# A nanobody against the strands of a WYL domain

A methionine on a strand of the target sat near the middle of this site, with isoleucine and leucine side chains nearby and a charged loop to one side. The target was a WYL domain-containing protein from Bacillaceae, possibly a single domain of it, and the binder was a 121-residue nanobody. All structures and binding effects described here were predicted by computation, and none was measured in a laboratory.

Target sequence: MERAALAKFVEQQVTIIYMAKDGSLTKRQVKIERINEASVTGYCYLRKQLRTFRMDRILAIQPQRNMWRMSS

Starting nanobody: EVQLVESGGGLVQPGGSLRLSCAASGRTSGTIGMGWFRQAPGKGRELVASISGMLGSTYYPDSVEGRFTISRDNAKRMVYLQMNSLRAEDTAVYYCAAAYLDDGGKLTQYWGQGTQVTVSS

Structure prediction before any mutation:
Amino acid sequence: MERAALAKFVEQQVTIIYMAKDGSLTKRQVKIERINEASVTGYCYLRKQLRTFRMDRILAIQPQRNMWRMSS
Amino acid sequence: EVQLVESGGGLVQPGGSLRLSCAASGRTSGTIGMGWFRQAPGKGRELVASISGMLGSTYYPDSVEGRFTISRDNAKRMVYLQMNSLRAEDTAVYYCAAAYLDDGGKLTQYWGQGTQVTVSS
């Protein structure tokens, strides 16, 4: 059920609010590529690399209506 | 603003159990997650349990997995930490924390004052 709710974000640009192992919170702007059993894999635009996020540490996923603003 | 008040700490023997409670008040509608942290004397604060607001998923570090359980009651604005099979190394001040995301996307973390848990023979 909860994984099914996430499926609608595949191929979408989203902001992920992620809790690291030490409890620190970060925002991650990514394009979700796939939803696995216990993780989400997506491309991080800022870092220009794929990242895998543990599903149990994702606190929120929000659609990105506007692309995050890139400064040259 | 969110206020958090912990309760339920105390003195317990090794192998015992305690249940901590955290009451949230104020503007709680932006809360996207809750967690419990602990700080032992001379050590940094460490995460021991979290629960995601979106998925309801729980996370535990290896040191407490299988012994601690976080749960929530959204109608009562309560979060709980059930601690079983307590060990001396679990002795710490336990803090409730809330991750809050406002309409403008600002991320803020709120903390309670803490409750002492002491595990000693």

Numbering runs sequentially along each chain, without an antibody scheme. That methionine, target M19, lay against the nanobody's L47 and S50. CDR1 met target I17, L59 and A60, CDR2 followed the stretch from R54 to I61, and CDR3 reached I17, L25, K27 and Q62. Each step altered the current lead, initially the starting nanobody.

## The methionine and the charged loop

Step 1 changed S to A at position 50, Y to N at position 59 and L to E at position 107. S50 had touched target M19, Y59 had lain along target R54, D56 and R57, and L107 had covered target I17 and L25. Predicted affinity fell sharply. No reliable pose emerged, though placing a charge against two greasy side chains may have been costly.

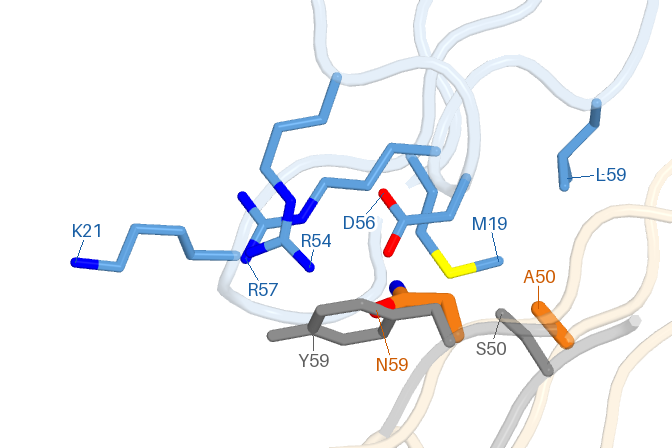
Y to N at position 59 and S to A at position 50 near target M19, R54, D56 and R57, with old side chains gray, new ones orange and target residues blue. Dashes in these pictures mark polar contacts in a single prediction; some don't hold up in repeat predictions, and the text doesn't count them.

Step 2 substituted S to Y at position 50, L to P at position 55 and Y to R at position 59. The old residues had met target M19, L6 and the charged loop, respectively. The combination was predicted to be neutral, and the lead stayed. In a shifted pose, Y50 touched target M19 and L59, P55 had no steady partner, R59 kept only target R57, and binder S57 left target D56. Gains and losses perhaps cancelled.

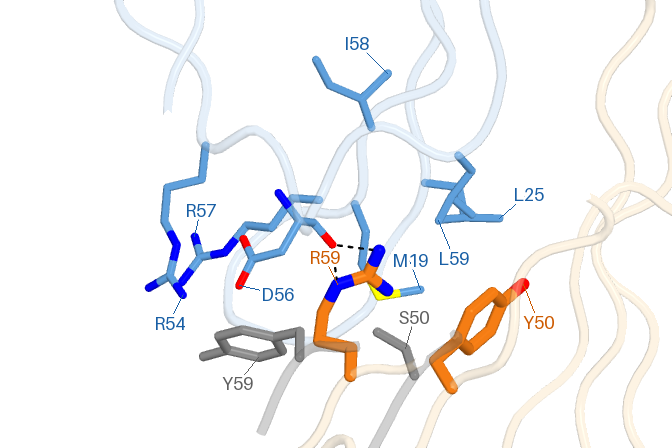
Y to R at position 59 and S to Y at position 50, with target M19, D56, R57 and L59.

## The strand edges

Step 3 brought I to L at position 32, S to A at position 52 and G to L at position 105. I32 had rested on target I17, L59 and A60. S52 had hydrogen-bonded to the backbone of target I58 and L59, and G105 had bonded through its own backbone to target K27. The variant ranked lower and could not be placed confidently. Glycine allows backbone shapes that leucine resists, which offered one possible explanation.

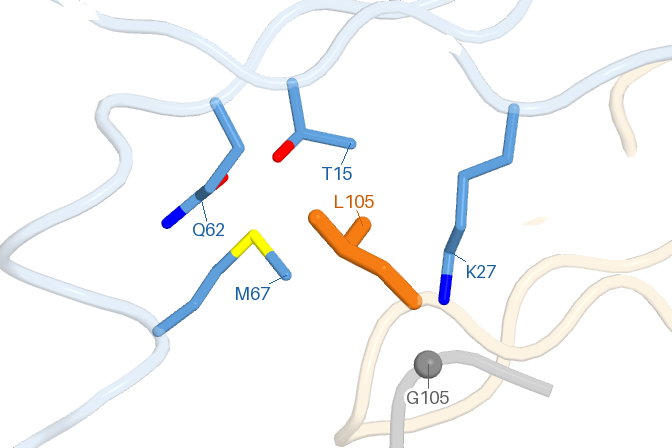
G to L at position 105, with target K27 and Q62.

Step 4 stayed within CDR3, with L to F at position 101 and K to R at position 106. L101 had contacted target Q62, while K106 had only grazed target K27. The pair was expected to hurt. Both replacements were bulkier, but without a dependable pose the cause remained unclear.

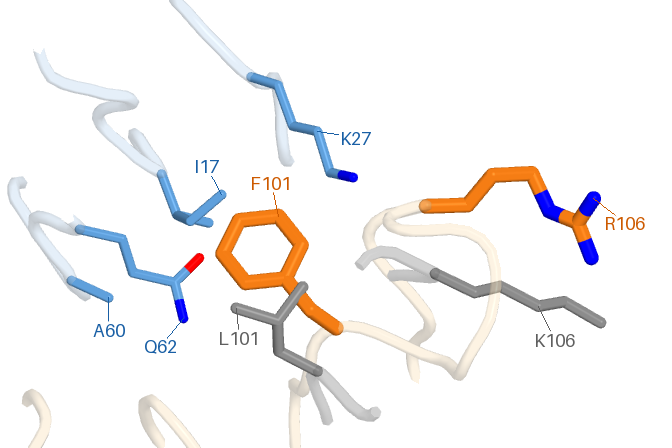
L to F at position 101 and K to R at position 106, overlaid on the earlier pose near target K27 and Q62.

In step 5, the substitutions were S to I at position 50, S to Y at position 52 and G to I at position 53. The serines had met target M19 and the I58–L59 backbone, and G53 had brushed target L59. This design underperformed in silico, with no trustworthy pose. Tyrosine may have been too large for position 52, so close to the target's main chain.

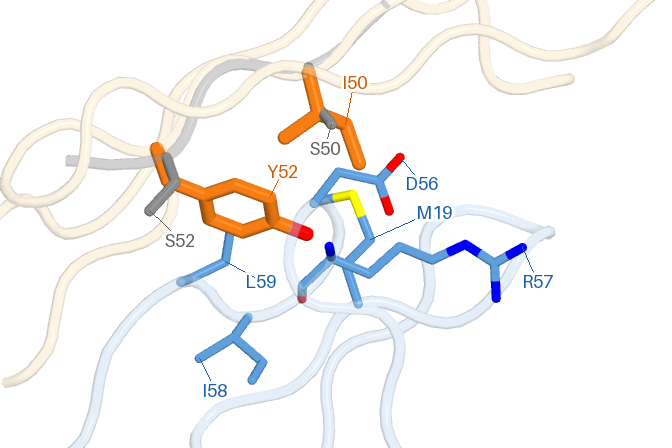
S to Y at position 52 and S to I at position 50, overlaid on the earlier pose with target M19, I58 and L59.

Step 6 combined S to P at position 52, G to S at position 56 and G to R at position 105. S52 and G105 had supplied the hydrogen bonds described above, whereas G56 had no regular partner. The set was predicted to be deleterious, and its placement was uncertain. Proline might have distorted CDR2, or arginine might have been repelled by target K27.

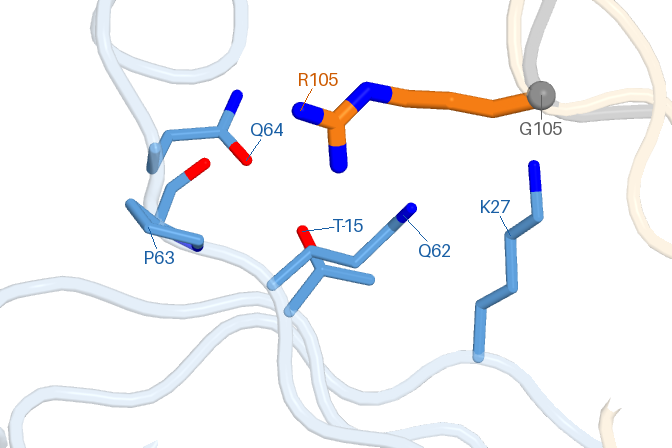
G to R at position 105, overlaid on the earlier pose beside target K27 and Q62.

## The helix and the hydrophobic patch

Step 7 made L to F at position 55, G to D at position 56 and L to N at position 107. L55 had touched target L6 in the helix, G56 had been free, and L107 had covered target I17 and L25. Predicted affinity dropped, and no convincing complex formed. As in step 1, a polar residue at 107 plausibly suited its nonpolar neighbors poorly.

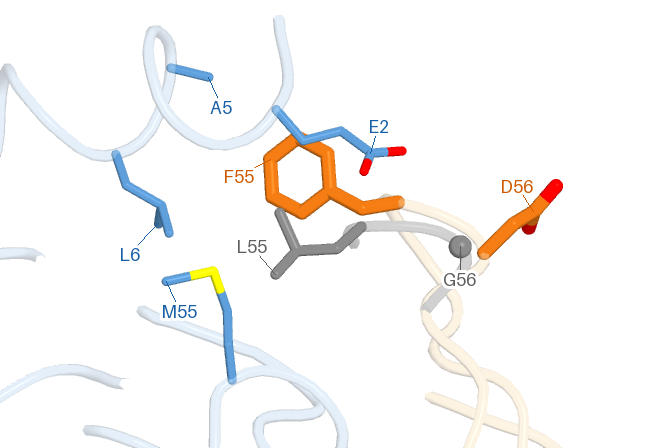
L to F at position 55 and G to D at position 56, overlaid on the earlier pose near target E2, L6 and M55.

Step 8 introduced T to V at position 31, I to K at position 32 and Q to R at position 109. T31 had lacked a steady contact, I32 had rested on target I17, L59 and A60, and Q109 had touched target L25. The variant ranked higher and became the current lead. V31 remained free and K32 kept only target A60, but R109 added a hydrogen bond to the backbone of target G23 while still touching L25. Binder M54 gained a backbone bond to target L59, A99 reached target L25 and L107 reached target T26, although L47 and S50 left target M19. The new hydrogen bonds may have outweighed the lost packing.

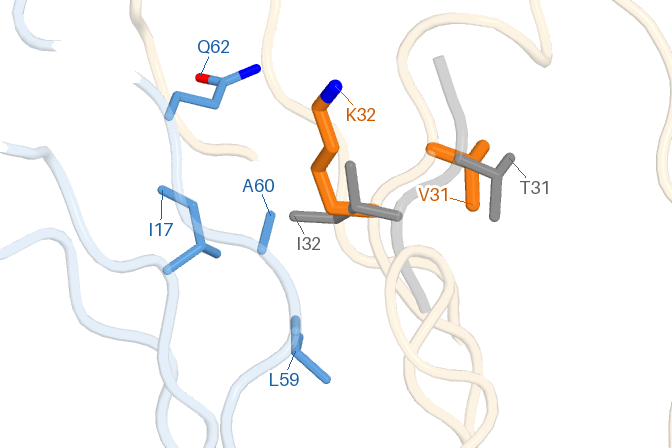
I to K at position 32 and T to V at position 31, with target I17, L59 and A60.

Step 9 tried S to M at position 52, L to W at position 55 and Y to I at position 59. In the current lead, S52 had bonded to the target backbone, L55 had touched target M55, and Y59 had met target D56 and R57. The trio was expected to hurt badly. No pose was credible, and crowding at position 52 was again a possible cause.

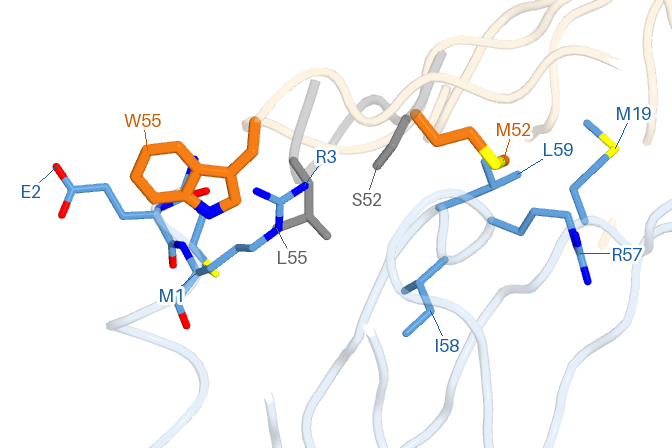
L to W at position 55 and S to M at position 52, overlaid on the earlier pose with target M1, E2, I58 and L59.

## Around the target's L25 and L59

Step 10 comprised K to I at position 32, G to F at position 53 and A to S at position 99. K32 had touched target A60, G53 had skimmed target L59, and A99 had met target L25. Predicted affinity rose, and all three were carried forward. I32 again covered target I17, L59 and A60, and binder L47 and S50 returned to target M19. F53 found no steady partner, and S99 only brushed target L25 and L59. Restored nonpolar packing probably offset the loss of binder S52's bond to target I58, M54's bond to target L59 and L107's contact with target T26.

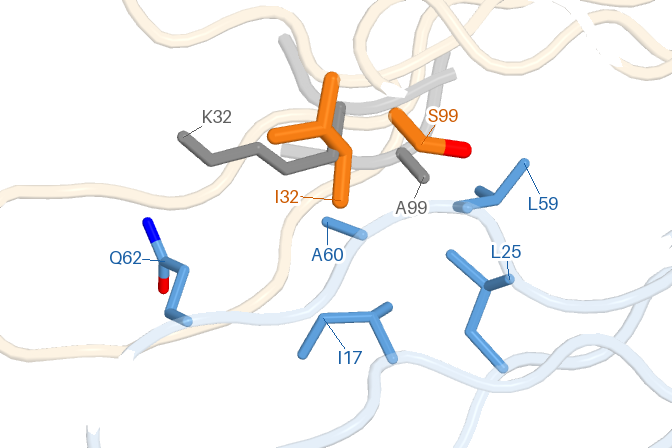
K to I at position 32 and A to S at position 99, with target I17, L25, L59 and A60.

Step 11 paired S to A at position 52 with S to M at position 99. S52 had bonded to the backbone of target L59, and S99 had made glancing contact with target L25 and L59. The pair was predicted to be beneficial and gave the next lead. A52 still touched target L59 without the bond, while M99 reached target M19, L25 and L59. Binder L55 traded target I58 for M55, and S57 lost a bond to that methionine's backbone. A long, flexible nonpolar side chain at 99 likely filled space that serine had left open, although neither substitution was tested alone.

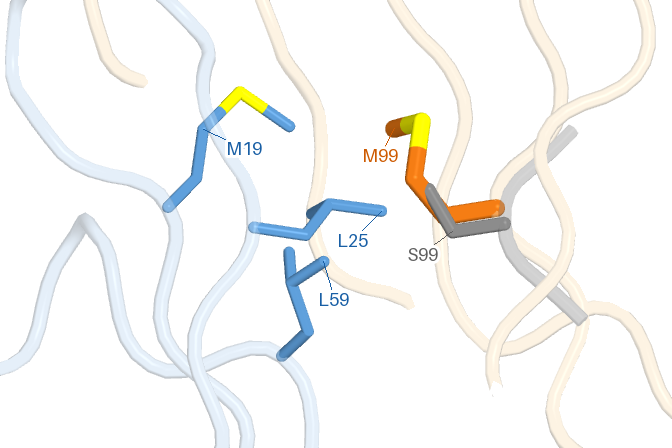
S to M at position 99, with target M19, L25 and L59.

## CDR2 and its neighbors

Step 12 changed A to W at position 52, L to T at position 55 and S to E at position 57. A52 had touched target L59, L55 had met target M1, E2, R3 and M55, and S57 had lain against target D56. The design ranked far lower, without a reliable pose. Tryptophan probably lacked room, and glutamate may have been repelled by the aspartate.

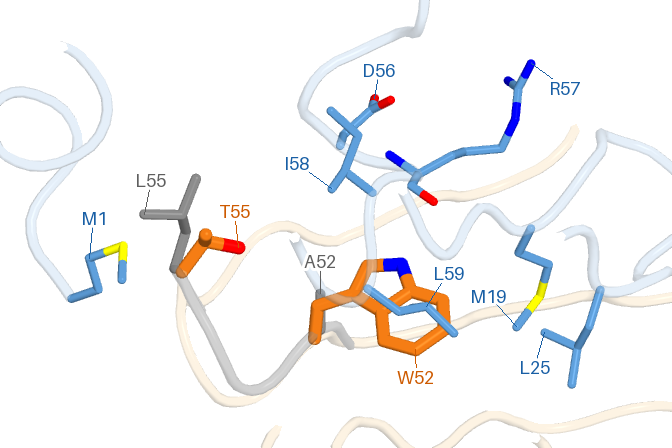
L to T at position 55 and A to W at position 52, overlaid on the earlier pose with target M1, I58 and L59.

Step 13 involved S to H at position 50, T to F at position 58 and L to S at position 101. These had touched target M19, D56 (lightly) and Q62, respectively. Predicted affinity fell steeply, and the complex could not be modelled confidently. The contacts did not reveal why, since a ring at 50 had been tolerated in step 2.

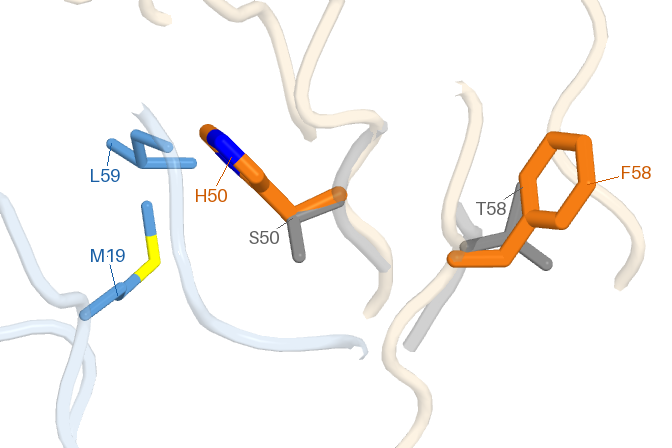
S to H at position 50 and T to F at position 58, overlaid on the earlier pose with target M19 and L59.

Step 14 coupled I to Q at position 32 with Y to K at position 59. I32 had contacted target I17 and L59, and Y59 had lain along target D56 and R57. The variant underperformed heavily in silico and had no dependable pose. Lost packing at both sites was a plausible cause, though lysine at 32 and arginine at 59 had appeared earlier without an overall penalty.

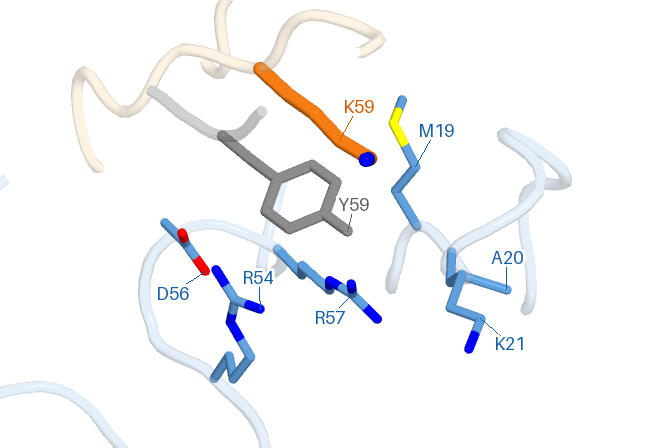
Y to K at position 59, with target R54, D56 and R57.

Step 15 made A to S at position 52 and M to E at position 54. A52 had touched target L59, while M54 had contacted target M1, A60 and I61 and shared a backbone bond with M1. The pair was predicted to be strongly deleterious. S52 recovered its bond to target L59, and E54 bonded to the backbone of target I61, but the methionine's packing vanished. Binder I32 left target L59, and L55 exchanged target M1 and M55 for I58. The new bonds apparently could not repay the lost nonpolar contact.

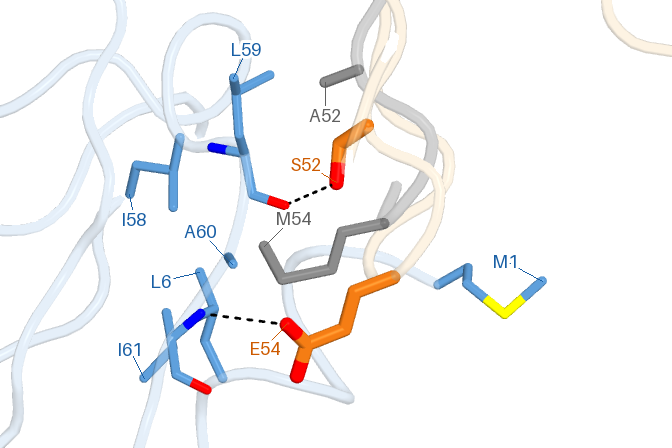
M to E at position 54 and A to S at position 52, with target M1, L59, A60 and I61.

Step 16 substituted I to F at position 32 and M to W at position 54, replacing residues that had met target I17 and L59, and target M1, A60 and I61, respectively. It ranked lower. F32 additionally reached target M70, while W54 spread over target L6, I58, L59, I61 and R69 to S71 and bonded to the I58 backbone. Binder L101 gained target W68, but L55 lost target M1 and M55, and M99 lost target L59. The rings may have disturbed the existing fit despite touching more of the target.

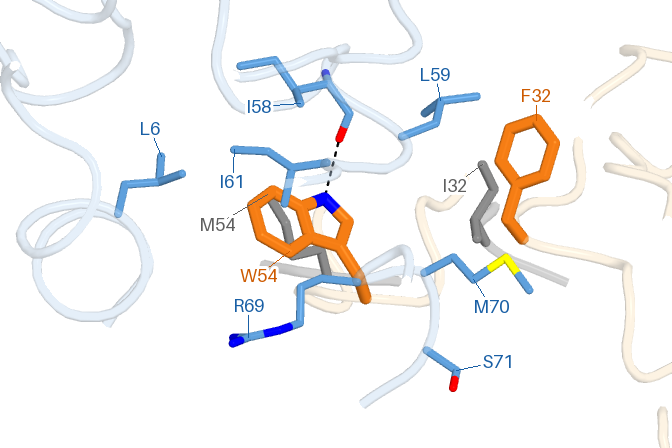
M to W at position 54 and I to F at position 32, with target L6, I58, L59, I61 and M70.

## The CDR3 flank

Step 17 combined I to V at position 32, A to S at position 52 and R to E at position 109. I32 had covered target I17 and L59, A52 had touched target L59, and R109 had bonded to target G23 beside L25. Predicted affinity fell a long way. V32 met only target A60, S52 bonded to target L59, and E109 kept target L25 but lost the G23 bond. Binder L55 moved from target M1 to I58, and L107 gained target L25. Glutamate cannot donate a hydrogen bond as arginine does, and valine's shorter reach may have added to the cost.

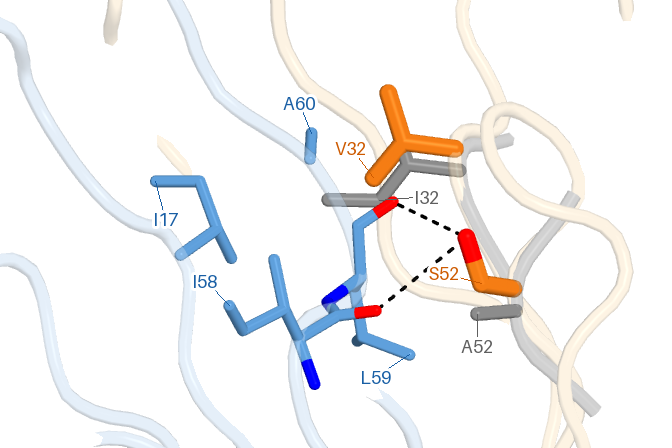
I to V at position 32 and A to S at position 52, with target I17, L59 and A60.

Step 18 brought Y to T at position 59 and L to Y at position 107. Y59 had lain along target D56 and R57, and L107 had touched target I17 and K27. The pair was expected to hurt greatly, and no confident placement emerged. Threonine may have been too short, or tyrosine too bulky.

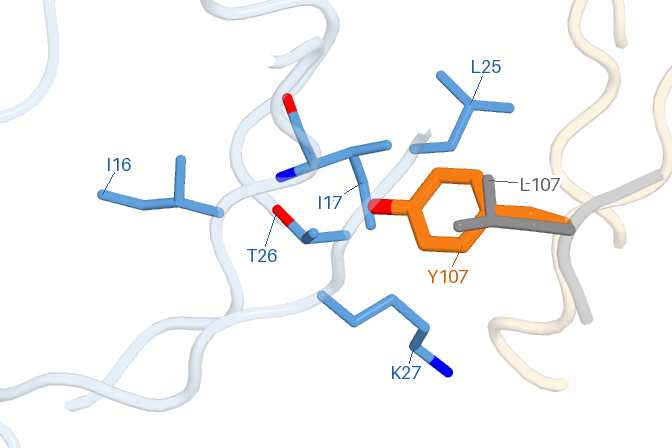
L to Y at position 107, overlaid on the earlier pose with target I17, L25 and K27.

## The whole interface

The design from step 11 was the best overall and ranked far higher than the start, with a moderately confident predicted interface. It carried T to V at position 31, S to A at position 52, G to F at position 53, A to M at position 99 and Q to R at position 109.

Final nanobody: EVQLVESGGGLVQPGGSLRLSCAASGRTSGVIGMGWFRQAPGKGRELVASIAFMLGSTYYPDSVEGRFTISRDNAKRMVYLQMNSLRAEDTAVYYCAAMYLDDGGKLTRYWGQGTQVTVSS

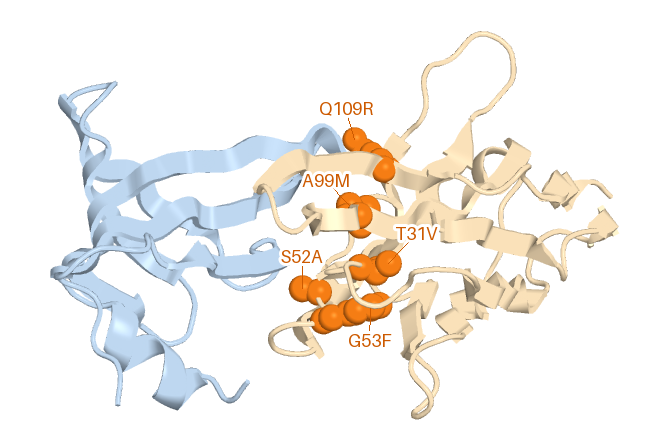
The final complex, with the target pale blue, the binder pale orange and side chains that differ from the start as orange spheres.

The predictions favored nonpolar coverage of target I17, M19, L25 and L59, supplied by binder I32, M99 and L107, with framework L47 and F37 around target M19 and G23. They also favored a small residue at binder position 52, methionine at 54, and a long hydrogen-bond donor at 109 for the backbone of target G23. The best design retained Y59 along the charged loop, L101 against target Q62 and G105 beside target K27.

The predictions disfavored designs with bulk at binder position 52, acidic residues at 54, 57 or 109, or polar replacements at 107. Because substitutions always came in groups, these preferences remained inferences, but the modelled target generally rewarded close nonpolar packing over simply adding bulk or hydrogen bonds.